# Nanobody replacements against a Saprospirales DUF4625 protein

The target was a DUF4625 domain-containing protein from Saprospirales, possibly just one domain of it: MFTIAACHDHNHEDDTTAPAATIHTPTENESVSGEVHIEITVTDESLHEMEVKVTKDSDGSTLYEDTPSVHDKTEYDFHEHFTPVLTEETPVTLTVTVSDHSDHTTTKTVKFKVKP

The starting binder was a 117-residue nanobody: EVQLVESGGGLVQPGGSLRLSCVGSGRIDSINFVGWYRQAPGQEPEFLARIFGKGKKSYADSVKGRFTISRDLAKSTVYLQMDYLKPEDTAVYYCNAYQRREFYDAWGQGTQVTVSS

Predicted complex (target, then binder):
């Protein structure tokens, strides 16, 4: 009788943990005038990659994108701002993707609006 | 460390107004922004308004036009002026301060607002 012994560690949630990501601003359903401020904290035992992206809800087009260097850090504070070129109040989505060296990925999203 | 204390809550009739205060003490010179949130029983906290260190303000769509955030730097106080209050505004109101250099959110204890006839 053959038994696959691969799954014992999958029952231990605390053996490895996915990165933690907190979006401090913007906040869900916020209406922002002009300049958008982004404040994010990420933590992990060993961070690998991070992507910060703001897209229009209407067509998915990118208004802002950044891939800061987080390789091997245990914590990282992302703080940036940008002013999108828009002609009307626009629903947008902030998407934060962060990974560690154990192939865990965390994705957080915030939907908000930007007024020109 | 920053400590925040909210005040100004109470019972008010629909259509009325209240002004909440959030007084900060401690290491307040490093605060990047202050926000107001509210929470009704059994619900997640809801963002209401934010003011940044340089004075830029933003609001949730649900309260835009009725709530106004402001501050008095000499008193280390942030205010939330709430006008045209409705029964659905009934909640505990919290202020929050974010300090980037501390990777830290500070929260007040909350102040109850009840809108009822």
């Amino acid at each position: 009788m053959f038994t696959i012994a691969a799954c014992h560690d999958h029952n231990h949630e605390d053996d490895t943990t996915a990165p933690a990501a907190t979006i401090h601003t913007p906040t869900e359903n916020e209406s922002v005038s002009g300049e958008v401020h982004i404040e994010i904290t990420v933590t992990d035992e060993s961070l690998h990659e991070m992507e910060v992206k703001v897209t229009k809800d209407s067509d998915g087009s990118t208004l802002y994108e950044d891939t800061p260097s987080v390789h091997d850090k245990t914590e990282y504070d992302f703080h940036e701002h940008f002013t999108p070129v828009l002609t009307e109040e626009t629903p947008v989505t902030l998407t934060v993707t962060v990974s560690d060296h154990s192939d865990h990925t965390t994705t957080k999203t915030v939907k908000f609006k930007v007024k020109p | 460390e920053v400590q925040l204390v909210e005040s100004g809550g109470g019972l008010v009739q629909p259509g009325g107004s209240l002004r909440l205060s959030c007084v900060g003490s401690g290491r307040i010179d490093s605060i990047n922004f202050v926000g107001w949130y509210r929470q009704a029983p059994g619900q997640e906290p809801e963002f209401l308004a934010r003011i940044f260190g340089k004075g830029k303000k933003s609001y949730a769509d649900s309260v835009k036009g009725r709530f106004t955030i402001s501050r008095d730097l000499a008193k280390s106080t942030v205010y939330l002026q709430m006008d045209y209050l409705k029964p659905e505004d009934t909640a505990v109101y919290y202020c929050n301060a974010y300090q980037r250099r501390e990777f830290y959110d500070a929260w007040g204890q909350g102040t109850q607002v009840t809108v009822s006839s």

The site lay mostly on the target's strands and was rich in acidic residues. The nanobody's CDR2 and nearby framework faced target Thr25, Thr27 and the stretch from Glu30 to His37. Its CDR3 faced His24, Glu39, Glu75, Asp77 and His79. Numbering runs sequentially along each chain, with no antibody scheme.

All structures and binding effects here were predicted by computer, not measured in a laboratory. Each variant was compared with the parent sequence, meaning the best design up to that point.

## Arg50Thr

With Arg50Thr in CDR2, predicted binding deteriorated sharply. Arg50 had formed a salt bridge with target Glu30 and hydrogen bonds to Thr25, Thr27 and the His24 backbone. The variant had no reliable pose, probably because short, neutral threonine could supply neither the reach nor the charge.

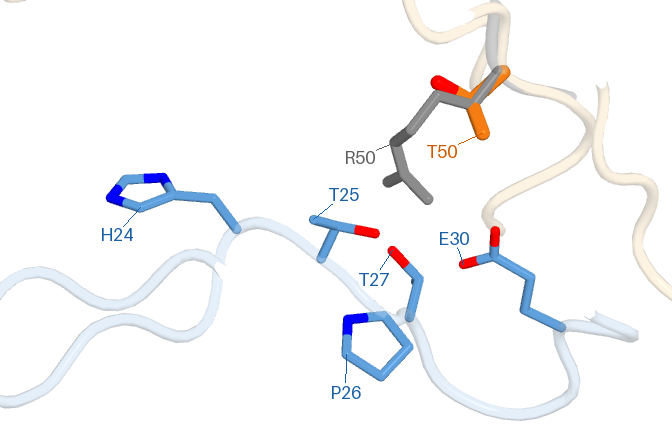
Arg50Thr overlaid on the parent's pose near Thr25, Thr27 and Glu30, with the old side chain gray, the new one orange and target residues blue. Dashes in these pictures mark polar contacts in a single prediction; some don't hold up in repeat predictions, and the text doesn't count them.

## Arg100Asn

Arg100Asn in CDR3 likely disfavored complex formation, and strongly. Arg100 had made salt bridges with target Glu39 and Asp77 while resting against Asp77 and His79. Asparagine has no charge to offer this acidic pair, which may explain why the variant could not be placed with confidence.

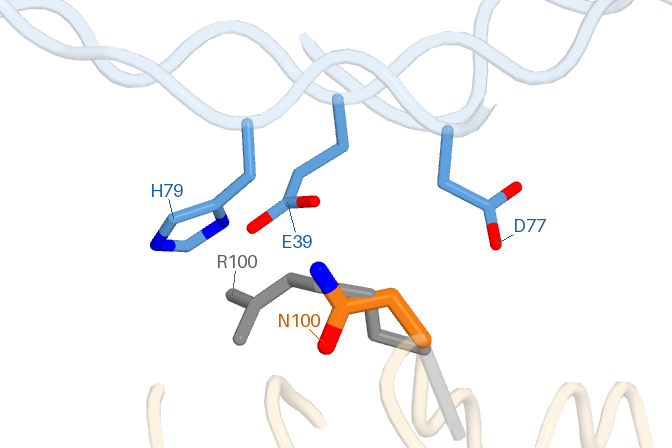
Arg100Asn near target Glu39, Asp77 and His79.

## Arg100Met

The predicted outcome for Arg100Met was a large loss. Methionine retains much of arginine's length and flexibility but cannot form its salt bridges to the target. No dependable pose emerged, suggesting that length alone was insufficient.

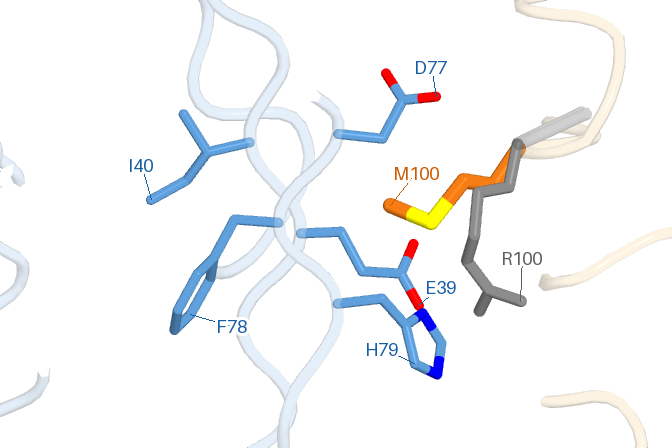
Arg100Met near target Glu39, Asp77 and His79.

## Arg50Lys

With Arg50Lys, predicted binding improved. Lysine kept the salt bridge to target Glu30 and the hydrogen bonds to Thr25 and Thr27. It gave up the His24 backbone bond and packed against Glu30 instead of Thr25, while binder Phe33 lost touch with target Glu39. The slimmer cation may have fitted better, though the contacts did not clearly explain the gain. This variant became the parent sequence.

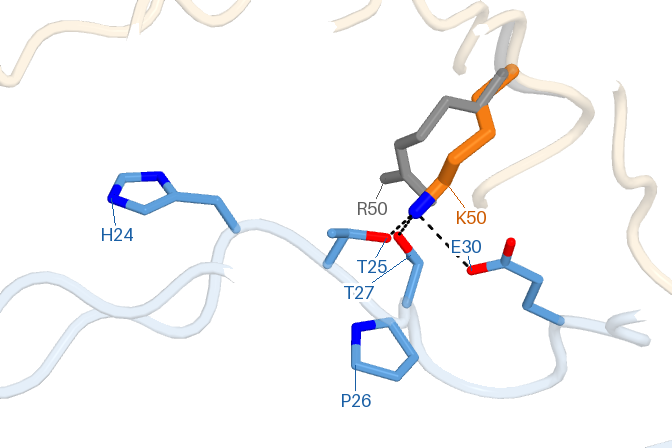
Arg50Lys near target His24, Thr25, Thr27 and Glu30.

## Arg100Asn with Lys50 in place

Arg100Asn, now in the Lys50 parent, likely disfavored complex formation by a wide margin. Asparagine only grazed target Glu39 and Asp77, where arginine had made salt bridges. Binder Asn32 picked up a hydrogen bond to Glu39, apparently a poor substitute.

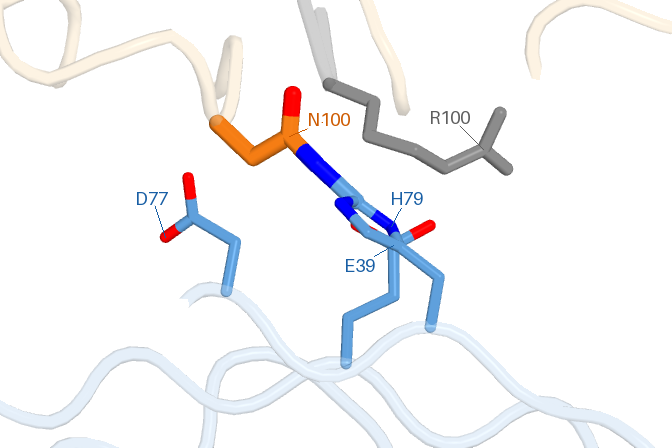
Arg100Asn near target Glu39, Asp77 and His79.

## Phe103Asn

For Phe103Asn in CDR3, the computed outcome was a wash. The ring's packing on target Asp77 gave way to hydrogen bonds with Thr41 and Glu75, and binder Arg100 shifted its packing from Asp77 to Glu39. The exchange seemed roughly even, and the parent sequence kept Phe103.

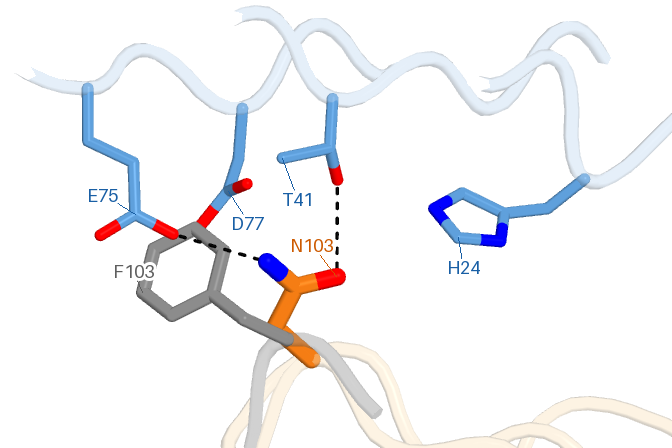
Phe103Asn near target Thr41, Glu75 and Asp77.

## Tyr98Lys

With Tyr98Lys in CDR3, modelled binding deteriorated severely. Tyrosine had lain against target His24 and Glu39 and hydrogen-bonded to Asp77. Lysine might seem suited to such acidic neighbors, but the variant had no trustworthy pose. The flat ring and its hydroxyl probably mattered more than extra charge.

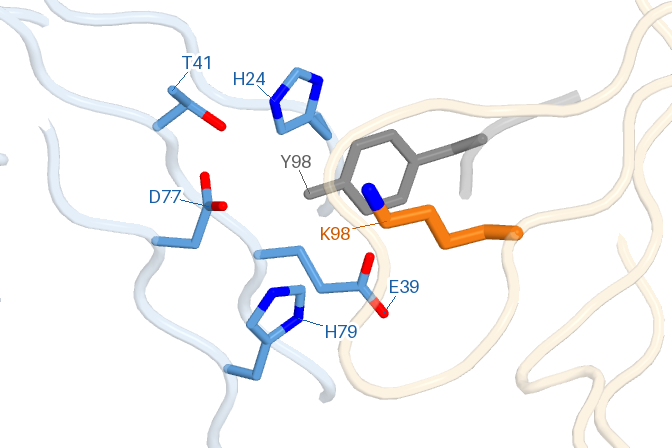
Tyr98Lys near target His24, Glu39 and Asp77.

## Lys50Leu

Lys50Leu was predicted to strongly disfavor complex formation. Leucine can neither pair with target Glu30 nor hydrogen-bond to Thr25 and Thr27 as lysine had. The pose became uncertain, consistent with a hydrophobic group being ill suited to this polar patch.

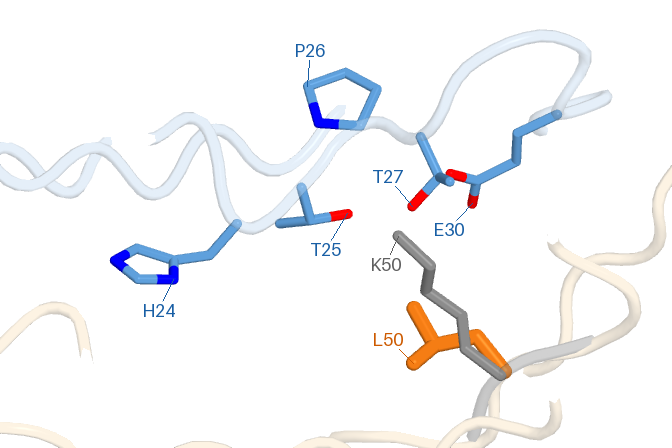
Lys50Leu overlaid on the parent's pose near target Thr25, Thr27 and Glu30.

## Arg100Tyr

The modelled outcome for Arg100Tyr was a heavy loss. Tyrosine packed against target His79 and hydrogen-bonded to it, but the salt bridges to Glu39 and Asp77 disappeared. Engaging the histidine apparently could not make up for abandoning the acids.

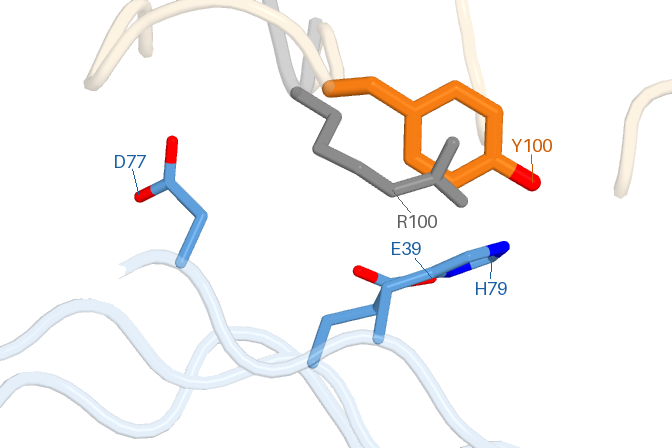
Arg100Tyr near target Glu39, Asp77 and His79.

## Phe103Ser

With Phe103Ser, predicted binding stayed about the same. Serine hydrogen-bonded to target Glu75 and Asp77, replacing the ring's contact with Asp77. Together with the asparagine variant, this suggested a tolerant position. The parent sequence was retained.

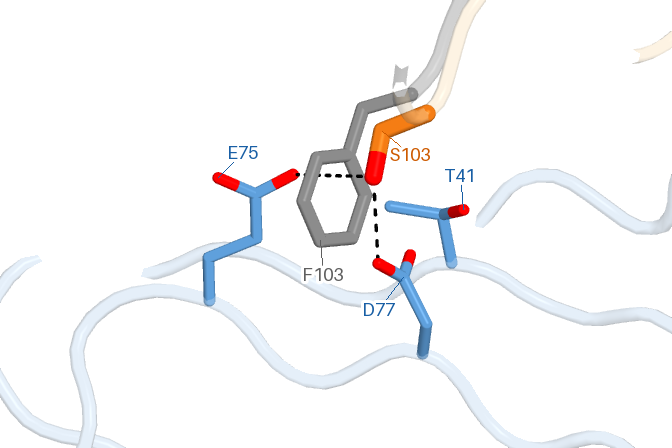
Phe103Ser near target Thr41, Glu75 and Asp77.

## Asp105Glu

Asp105Glu in CDR3 likely favored complex formation. Both side chains hydrogen-bonded to target His24, so the contacts left the gain unexplained, although glutamate's extra methylene may have eased the geometry. Glu105 joined Lys50 in the parent sequence.

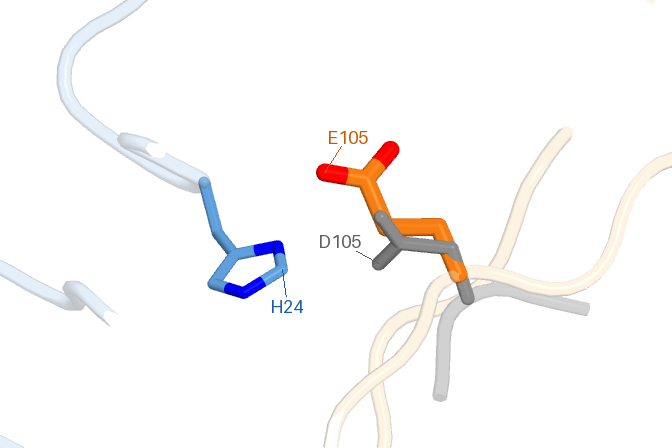
Asp105Glu near target His24.

## Phe33Asn

For Phe33Asn in CDR1, the predicted outcome was a steep loss. The phenyl ring had rested on target His24 and Thr25, and with asparagine no convincing pose was found. A small polar amide presumably could not cover the same surface.

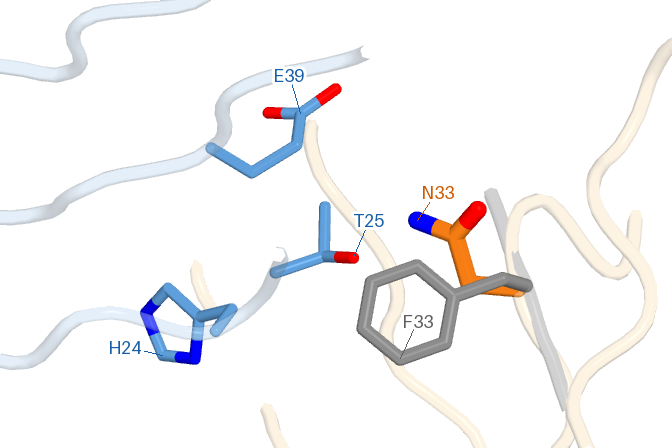
Phe33Asn overlaid on the parent's pose near target His24, Thr25 and Glu39.

## Lys56Gln

With Lys56Gln in CDR2, computed binding improved. In the parent, lysine had hydrogen-bonded only to the backbone of target Ser33. Glutamine kept that bond and added others to the Glu35 backbone and His37, plausibly because its amide both donates and accepts.

CDR3 contacts changed too. Binder Tyr98 gained a hydrogen bond to target Glu39, and Tyr104 gained bonds to Glu75 and Asp77, while Phe103 came away from Thr41, Glu75 and Asp77. The benefit may therefore not have been purely local. Gln56 was carried into the parent sequence.

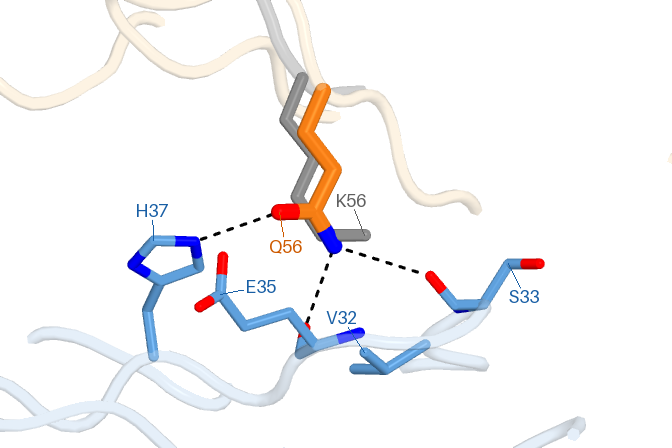
Lys56Gln near target Ser33, Glu35 and His37.

## Tyr98Gly

Tyr98Gly was expected to disfavor complex formation greatly. Tyrosine had packed on target His24 and Glu39 and bonded to the latter, whereas glycine made no lasting contact. Binder Asn32 and Phe33 gained contacts with Glu39, but Arg100 lost its salt bridge there and its packing on Asp77, and Tyr104 lost its bond to Glu75. The ring may thus have helped organize CDR3.

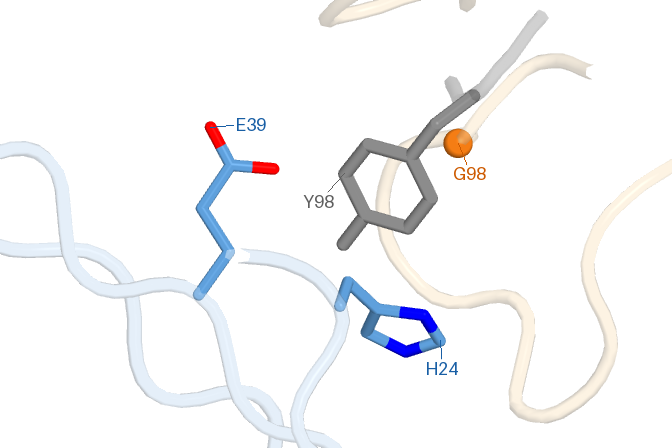
Tyr98Gly near target His24 and Glu39.

## Arg100Gln

The computed outcome for Arg100Gln was a large loss. Glutamine still touched target His79 but lacked arginine's salt bridge to Glu39 and its packing on Asp77. As with the other neutral replacements here, the missing charge was the likeliest cause.

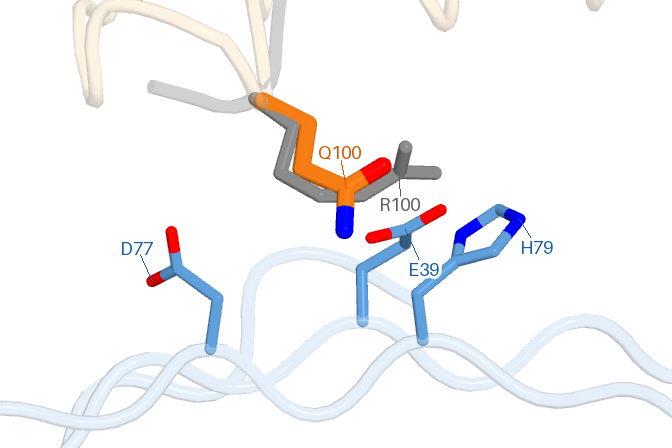
Arg100Gln near target Glu39, Asp77 and His79.

## Lys50His

With Lys50His, predicted binding deteriorated drastically, and the pose was unresolved. Histidine can form hydrogen bonds, but it is shorter than lysine and mostly uncharged at neutral pH. It probably could not reproduce lysine's links to target Thr25, Thr27 and Glu30.

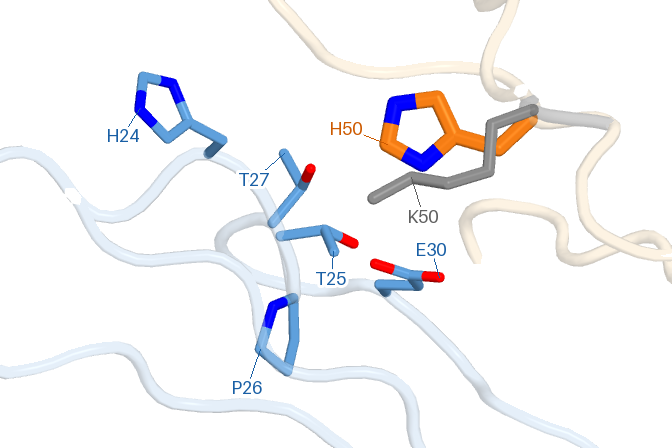
Lys50His overlaid on the parent's pose near target Thr25, Thr27 and Glu30.

## Gln56Glu

Gln56Glu likely disfavored complex formation. Glutamate still hydrogen-bonded to target His37 and also packed against it, but lost the backbone bonds to Ser33 and Glu35. Its carboxylate cannot donate to backbone carbonyls and sat near the like-charged Glu35, both plausible reasons for the decline. Gln56 stayed.

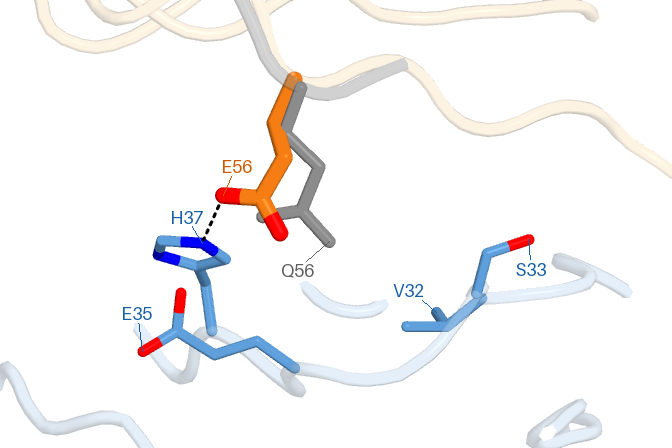
Gln56Glu near target Ser33, Glu35 and His37.

## The final design and the target's preferences

The best design carried Arg50Lys/Lys56Gln/Asp105Glu and was predicted to bind far better than the starting nanobody, with a confidently modelled interface: EVQLVESGGGLVQPGGSLRLSCVGSGRIDSINFVGWYRQAPGQEPEFLAKIFGKGQKSYADSVKGRFTISRDLAKSTVYLQMDYLKPEDTAVYYCNAYQRREFYEAWGQGTQVTVSS

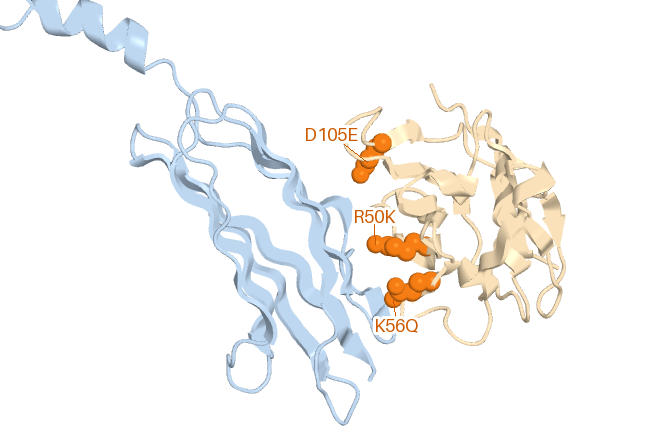
The final complex, with the target pale blue, the binder pale orange and side chains that differ from the start as orange spheres.

The predictions favored two long, positively charged anchors on the binder: lysine, ahead of arginine, at position 50 for target Glu30, Thr25 and Thr27, and arginine at 100 for the Glu39 and Asp77 patch. They also favored the aromatic rings of Phe33 and Tyr98 flanking target His24.

At binder position 56, glutamine's neutral amide best suited the target's backbone and His37. Glutamate was preferred to aspartate at 105, although its His24 bond did not persist in the final model. Position 103 accepted either a ring or a small polar group. Binder Phe47, Phe52, Ser58, Tyr59, Asp61, Arg101 and Tyr104 also contacted the target but were never varied.

The changes to avoid, by these predictions, were removing the charge at 50 or 100, giving up the rings at 33 or 98, even for a lysine at 98, and placing an acid at 56 beside target Glu35.